# Side-chain substitutions in a minibinder for a DUF6285 protein

The target was a DUF6285 domain-containing protein from Alphaproteobacteria.

Target sequence: MHEAPSSQELLSSVIGFLHDVAAPQLSGQAGFHARVAANALALIGRDMALRPEAEARERSLYAQLLQADDRDLPALRQQLCGAIQRGDFDLDDPALLAALRAVTEAQLAIDQPGYSGLTP

Starting minibinder, 70 residues: SIEEKLSKLSDEQRGLFSGVFNILGPDLKEMAEAGKVDFNEVAARLIEVAAHSSLDEEFKEAVRIMQANR

Every structure and binding effect described here was predicted by computation, and none was measured.

## D27K

The first mutant reversed a charge on binder helix 2, where D27 rested against the target's C81. Checked in silico, D27K looked like a downgrade. The lysine version could not be placed on the target with confidence, so there were no contacts to explain the loss, and the starting design stayed.

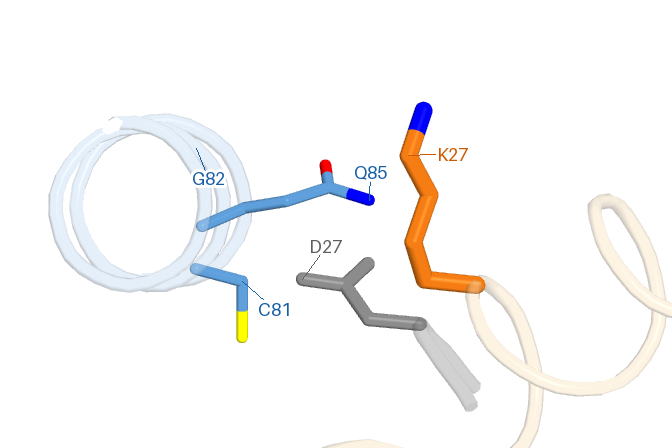
D27K overlaid on the starting pose, with the old side chain in gray, the new one in orange, and target residues C81, G82 and Q85 in blue. Only one of the repeated predictions is pictured each time, with dashes for its possible hydrogen bonds; the text counts only contacts that most of the models share.

## D11H/M66R

Binder D11, on helix 2, grazed the target's Q112 and Y115, while M66, on helix 4, lay against target I84 and Q85. After D11H/M66R, the binder was predicted to hold more loosely. No reliable complex emerged. A charged arginine may be a poor neighbor for the nonpolar I84, but either substitution could have been responsible.

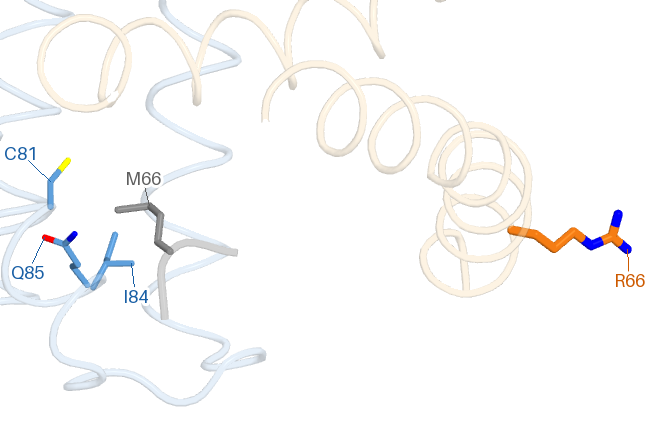
M66R superimposed on the starting pose, beside target C81, I84 and Q85.

## G15S

Serine added a small polar side chain at G15, where binder helix 2 just reached the target's L108 and Q112. Basically, G15S pushed predicted binding downward. The mutant's position on the target was uncertain. Glycine lets helices approach each other closely, so one possibility is that even serine took up too much room.

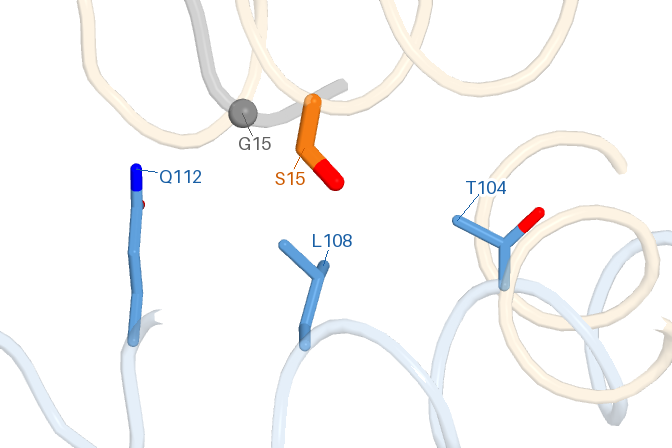
G15S laid over the starting pose, with target T104, L108 and Q112.

## L24F/R70H

Binder L24, on helix 2, brushed the target's C81 and I84. R70, at the binder's tail, leaned on target Q85 and R86 and hydrogen-bonded to the R86 backbone. In the computed comparison, L24F/R70H looked like a step down, with no dependable binding geometry. Histidine lacks arginine's reach and phenylalanine needs more space than leucine, though the two effects could not be separated.

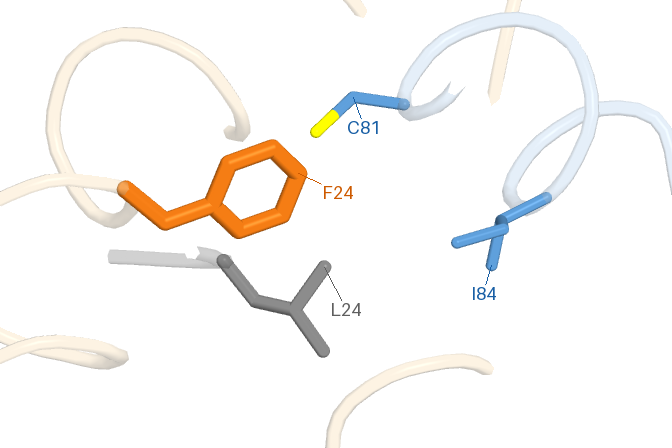
L24F overlaid on the starting pose, next to target C81 and I84.

## N22S/D27M

Both substitutions fell on binder helix 2, where N22 lightly touched the target's Q107 and D27 met its C81. After N22S/D27M, the binder was expected to bind more weakly. Its placement was too uncertain to show whether the shorter serine or the nonpolar methionine was the problem.

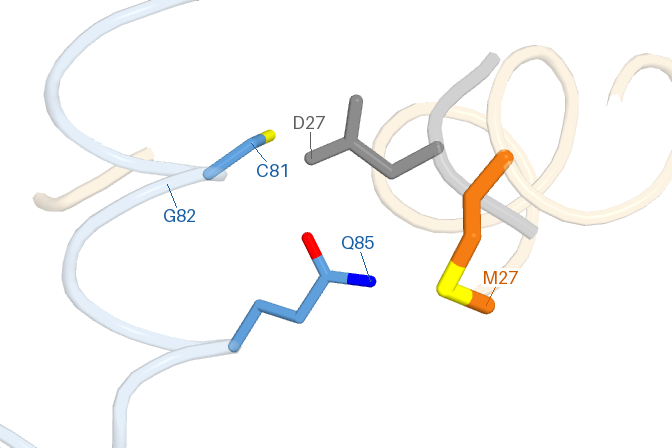
D27M set on the starting pose, near target C81, G82 and Q85.

## G15T

This mutant put threonine at binder G15, at the edge of contact with target L108 and Q112. In short, G15T moved predicted binding down, and no clear pose formed. Threonine branches close to the backbone, which is awkward in a helix. Together with the serine result, this suggested that the site has little use for a hydroxyl-bearing side chain.

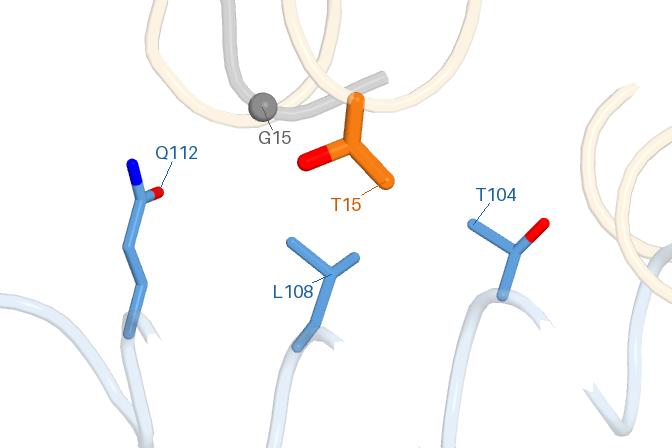
G15T superimposed on the starting pose, with target T104, L108 and Q112.

## D27P/R70V

Proline replaced binder D27, the neighbor of target C81, and valine replaced R70, which touched target Q85 and R86. Checked computationally, D27P/R70V looked like a downgrade, and the complex was left unresolved. Proline tends to disrupt helices, and a valine side chain cannot donate a hydrogen bond, so either could have hurt. The starting sequence remained the best design so far.

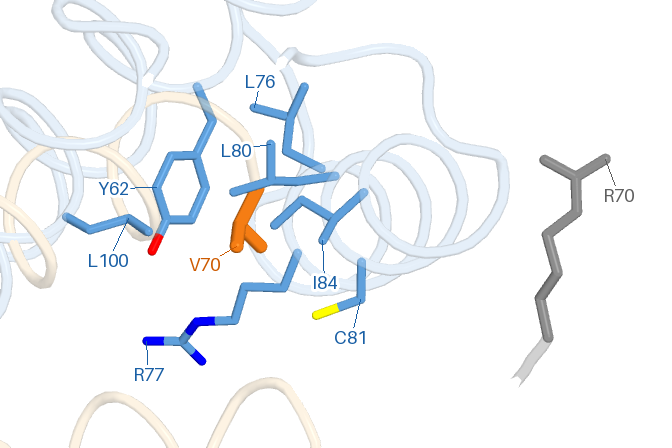
R70V overlaid on the starting pose, in a view that includes target L80, C81 and I84.

## L16R

On binder helix 2, L16 made only glancing contact with the target's L108. After L16R, the binder was predicted to bind tighter, and this became the best design so far. The arginine had no lasting partner on the target, so direct contacts did not explain the gain. A charged side chain may simply suit a partly exposed position better than leucine does.

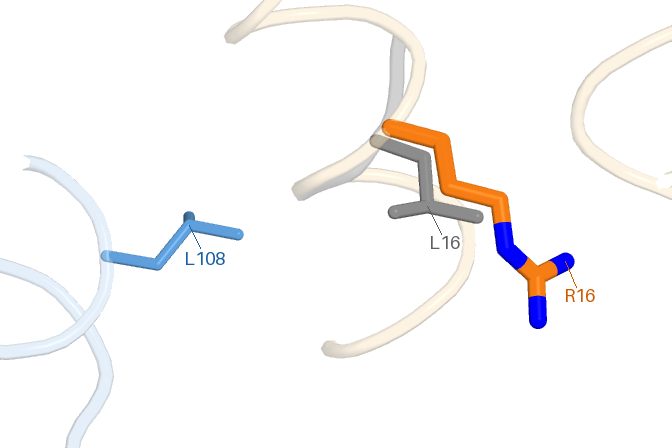
L16R beside target L108.

## D27K on the L16R design

With R16 carried forward, lysine again replaced binder D27 next to the target's C81. Basically, D27K pushed predicted binding far downward. There was again no trustworthy pose to interpret, and L16R had evidently not been enough to make lysine acceptable here.

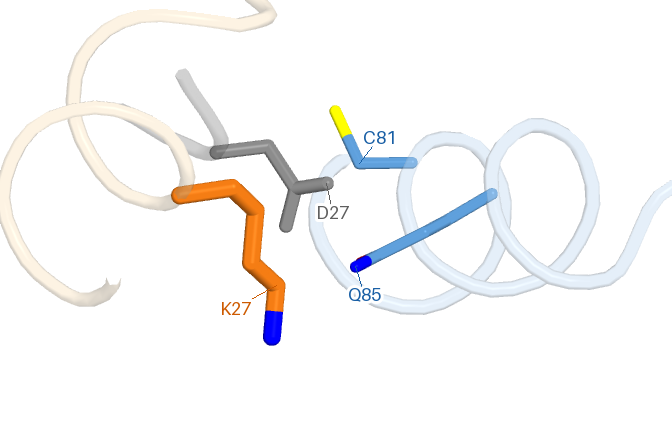
D27K laid over the L16R design's pose, with target C81 and Q85.

## K60L

Binder K60, on helix 4, lay against the target's D92 and L97. Checked in silico, K60L looked like a major downgrade, without a settled position on the target. Lysine offers a carbon chain to a nonpolar neighbor like L97 and a positive tip to an acidic one like D92. Leucine probably served only the first role.

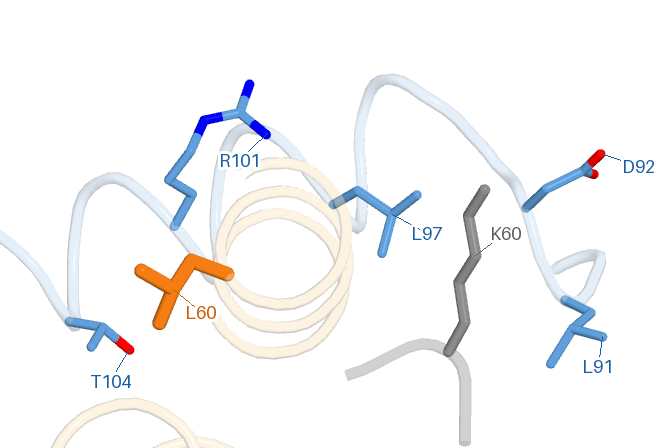
K60L overlaid on the L16R design's pose, near target L91, D92 and L97.

## L55W

Also on binder helix 4, L55 nestled against the target's R101 and T104. After L55W, the binder was expected to bind much more loosely. The modelled arrangement was unreliable, but a reasonable guess is that tryptophan's rigid double ring was too large for a spot that accommodated leucine.

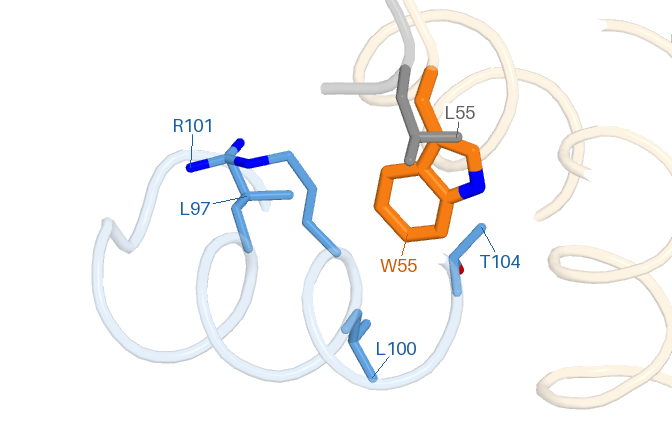
L55W among target L97, L100, R101 and T104.

## V63I

Binder V63, on helix 4, touched the target's I84 and L91, and isoleucine lengthened it by one carbon. Put simply, V63I drove predicted binding sharply upward, making L16R/V63I the best design so far.

I63 kept the same partners and probably filled the hydrophobic space between them more completely. Elsewhere, binder K60 gained contact with target L91, and binder D11 formed a backbone hydrogen bond with target Q112, while binder R70 lost its bond to the target's R86 backbone. Such scattered changes suggested that the whole binder had settled a little differently.

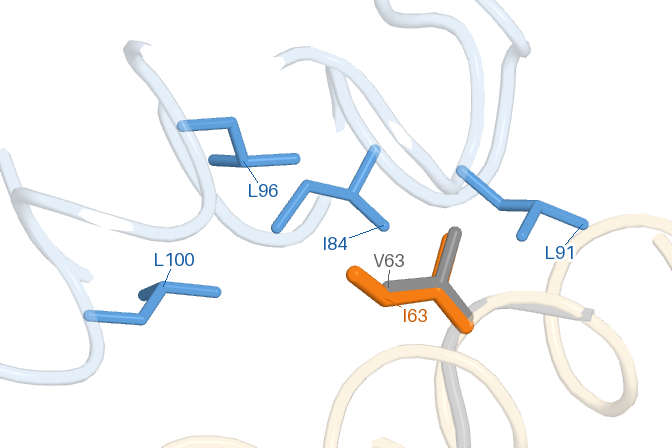
V63I with target I84, L91, L96 and L100.

## E12G

Glycine removed the side chain of E12, on binder helix 2, which rested on the target's Y115 and hydrogen-bonded to its S116. Checked in silico, E12G looked like a wash, and it was not kept. G12 lost those interactions but made a backbone hydrogen bond with Y115, which may have offset the loss.

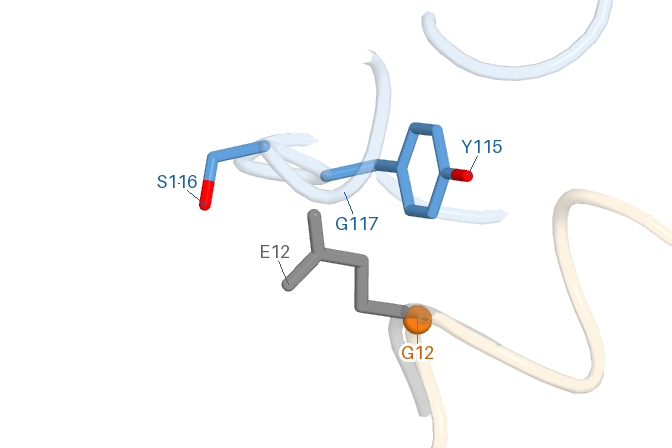
E12G beside target Y115, S116 and G117.

## I63W

Tryptophan replaced binder I63, which sat against the target's I84 and L91. After I63W, predicted binding was far weaker, and no convincing complex formed. Valine, isoleucine and tryptophan together pointed to a space of limited size, with room for an extra carbon but probably not for a double ring.

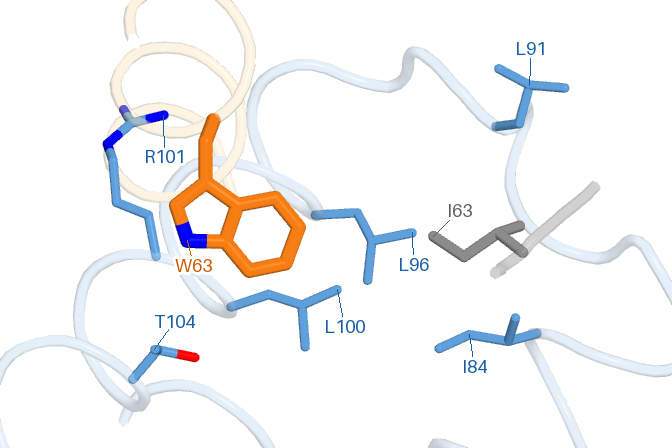
I63W superimposed on the L16R/V63I pose, near target I84, L91, L96 and L100.

## E12F/M31Y

This mutant placed two aromatic rings on binder helix 2, at E12, which contacted target Y115 and S116, and at M31, which lay on target Q85. Basically, E12F/M31Y pushed computed binding steeply downward.

F12 stayed against Y115 but lost the hydrogen bond to S116, while Y31 formed one to Q85. Binder D11 lost its backbone bond with target Q112, and binder Q67 took over M66's contact with Q85. Since glycine had been tolerated at position 12, added bulk at either site seemed a likelier cause than the missing glutamate.

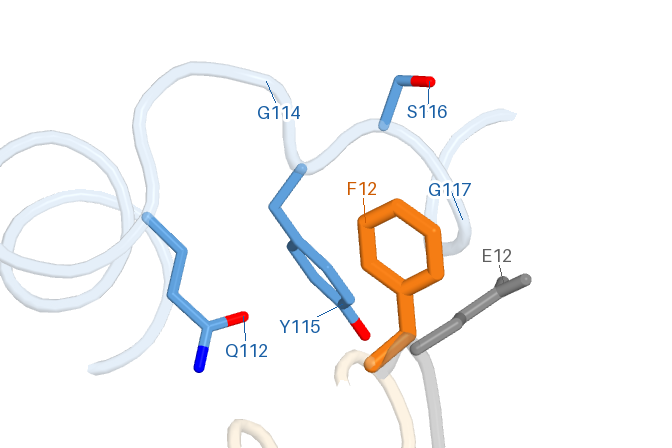
E12F with target Q112, Y115 and S116.

## E12A/R16Y

Alanine replaced binder E12, the partner of target Y115 and S116, and tyrosine replaced binder R16, which in this design just brushed Y115. In the computed comparison, E12A/R16Y looked like a large step down. No pose was firm enough to read. The neutral E12G result made the change at position 16 the stronger suspect, although neither substitution was tested alone.

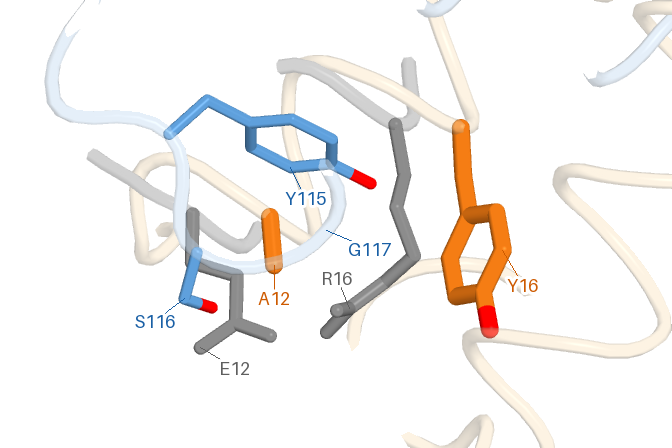
E12A/R16Y overlaid on the L16R/V63I pose, with target Y115, S116 and G117.

## N22R/F59L

Binder N22 skimmed the target's Q107, and F59, on binder helix 4, pressed against target L100 and T104. After N22R/F59L, the binder was predicted to bind about as before, so L16R/V63I stayed.

R22 lay against Q107 and formed a salt bridge with target D111, but also came near the positive charge of target R51. L59 touched target L100 and R101. Binder I23 shifted from target L100 to T104, binder Q67 and R70 gained interactions, and binder L55 and K60 lost some. These gains and losses may have cancelled out.

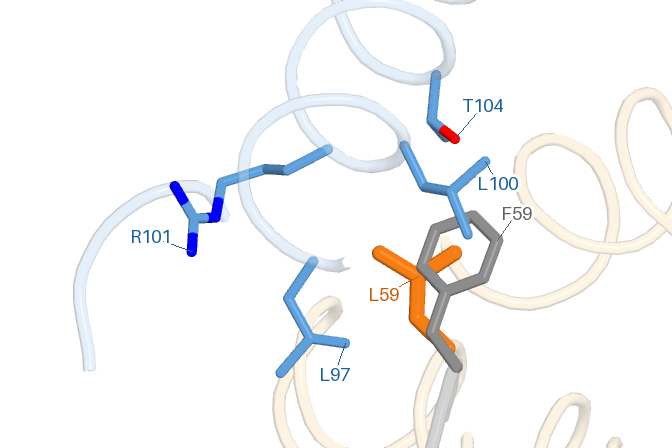
F59L among target L97, L100, R101 and T104.

## D27K/E58V

Lysine replaced binder D27, beside the target's C81, while valine replaced E58, a residue on binder helix 4 with no consistent target contact. Basically, D27K/E58V pushed predicted binding upward, and both substitutions were kept.

K27 stayed against C81 and added a hydrogen bond to target Q85, and binder R70 regained its bond to the target's R86 backbone. V58 still had no stable partner on the target. Lysine's reach may have helped, but D27K had twice fared worse by itself. Its effect may have depended on V63I or E58V, or E58V may have supplied the gain.

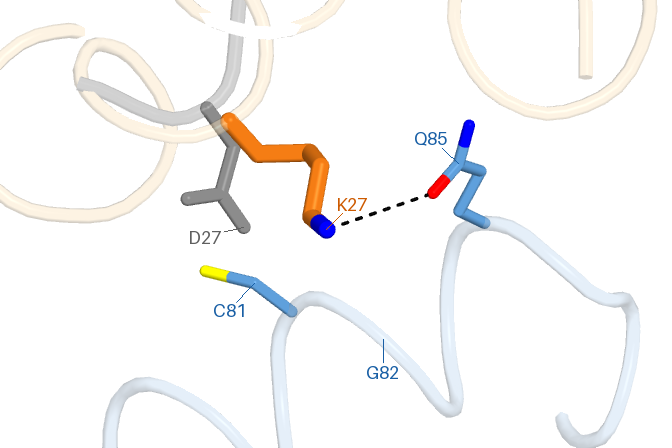
D27K with target C81, G82 and Q85.

## What this target wants from a binder

The best design overall was L16R/D27K/E58V/V63I, which had a confidently modelled interface and was predicted to bind far better than the start.

Final sequence: SIEEKLSKLSDEQRGRFSGVFNILGPKLKEMAEAGKVDFNEVAARLIEVAAHSSLDEVFKEAIRIMQANR

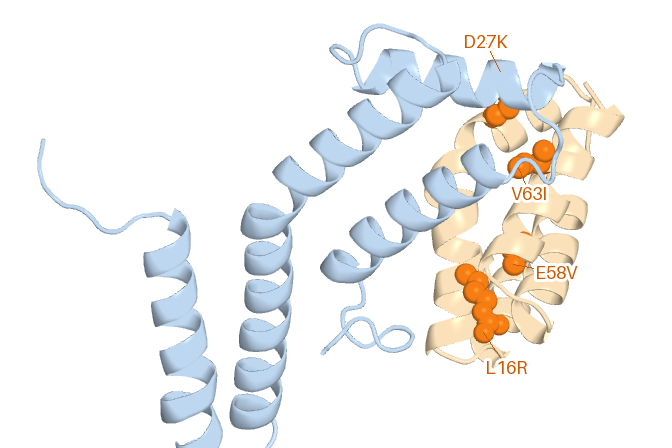
The whole final complex, with the target in pale blue, the binder in pale orange, and the side chains that differ from the start as orange spheres.

The predictions favored closely fitted hydrophobic side chains along binder helix 4. The clearest preference was for isoleucine at 63, against target I84 and L91. Binder L55 covered target R101 and T104, F59 met target L100, and M66 lay on target I84 and Q85. On helix 2, binder I23 extended this surface to target L100 and V103, and M31 to target Q85.

Polar side chains surrounded that core. Binder D56 formed a salt bridge with target R101, binder K60 sat by target D92, and binder Q67 and R70 hydrogen-bonded to the target's backbone at I84, F89 and R86. The predictions also favored arginine at binder position 16, despite its lack of a firm contact, and lysine at 27 only in the company of I63 and V58. Position 12 accepted glutamate or glycine.

They argued against tryptophan at binder positions 55 and 63, leucine at 60, and serine or threonine at 15. Replacing binder M31, M66 or R70 also looked unfavorable, though that evidence came only from paired substitutions.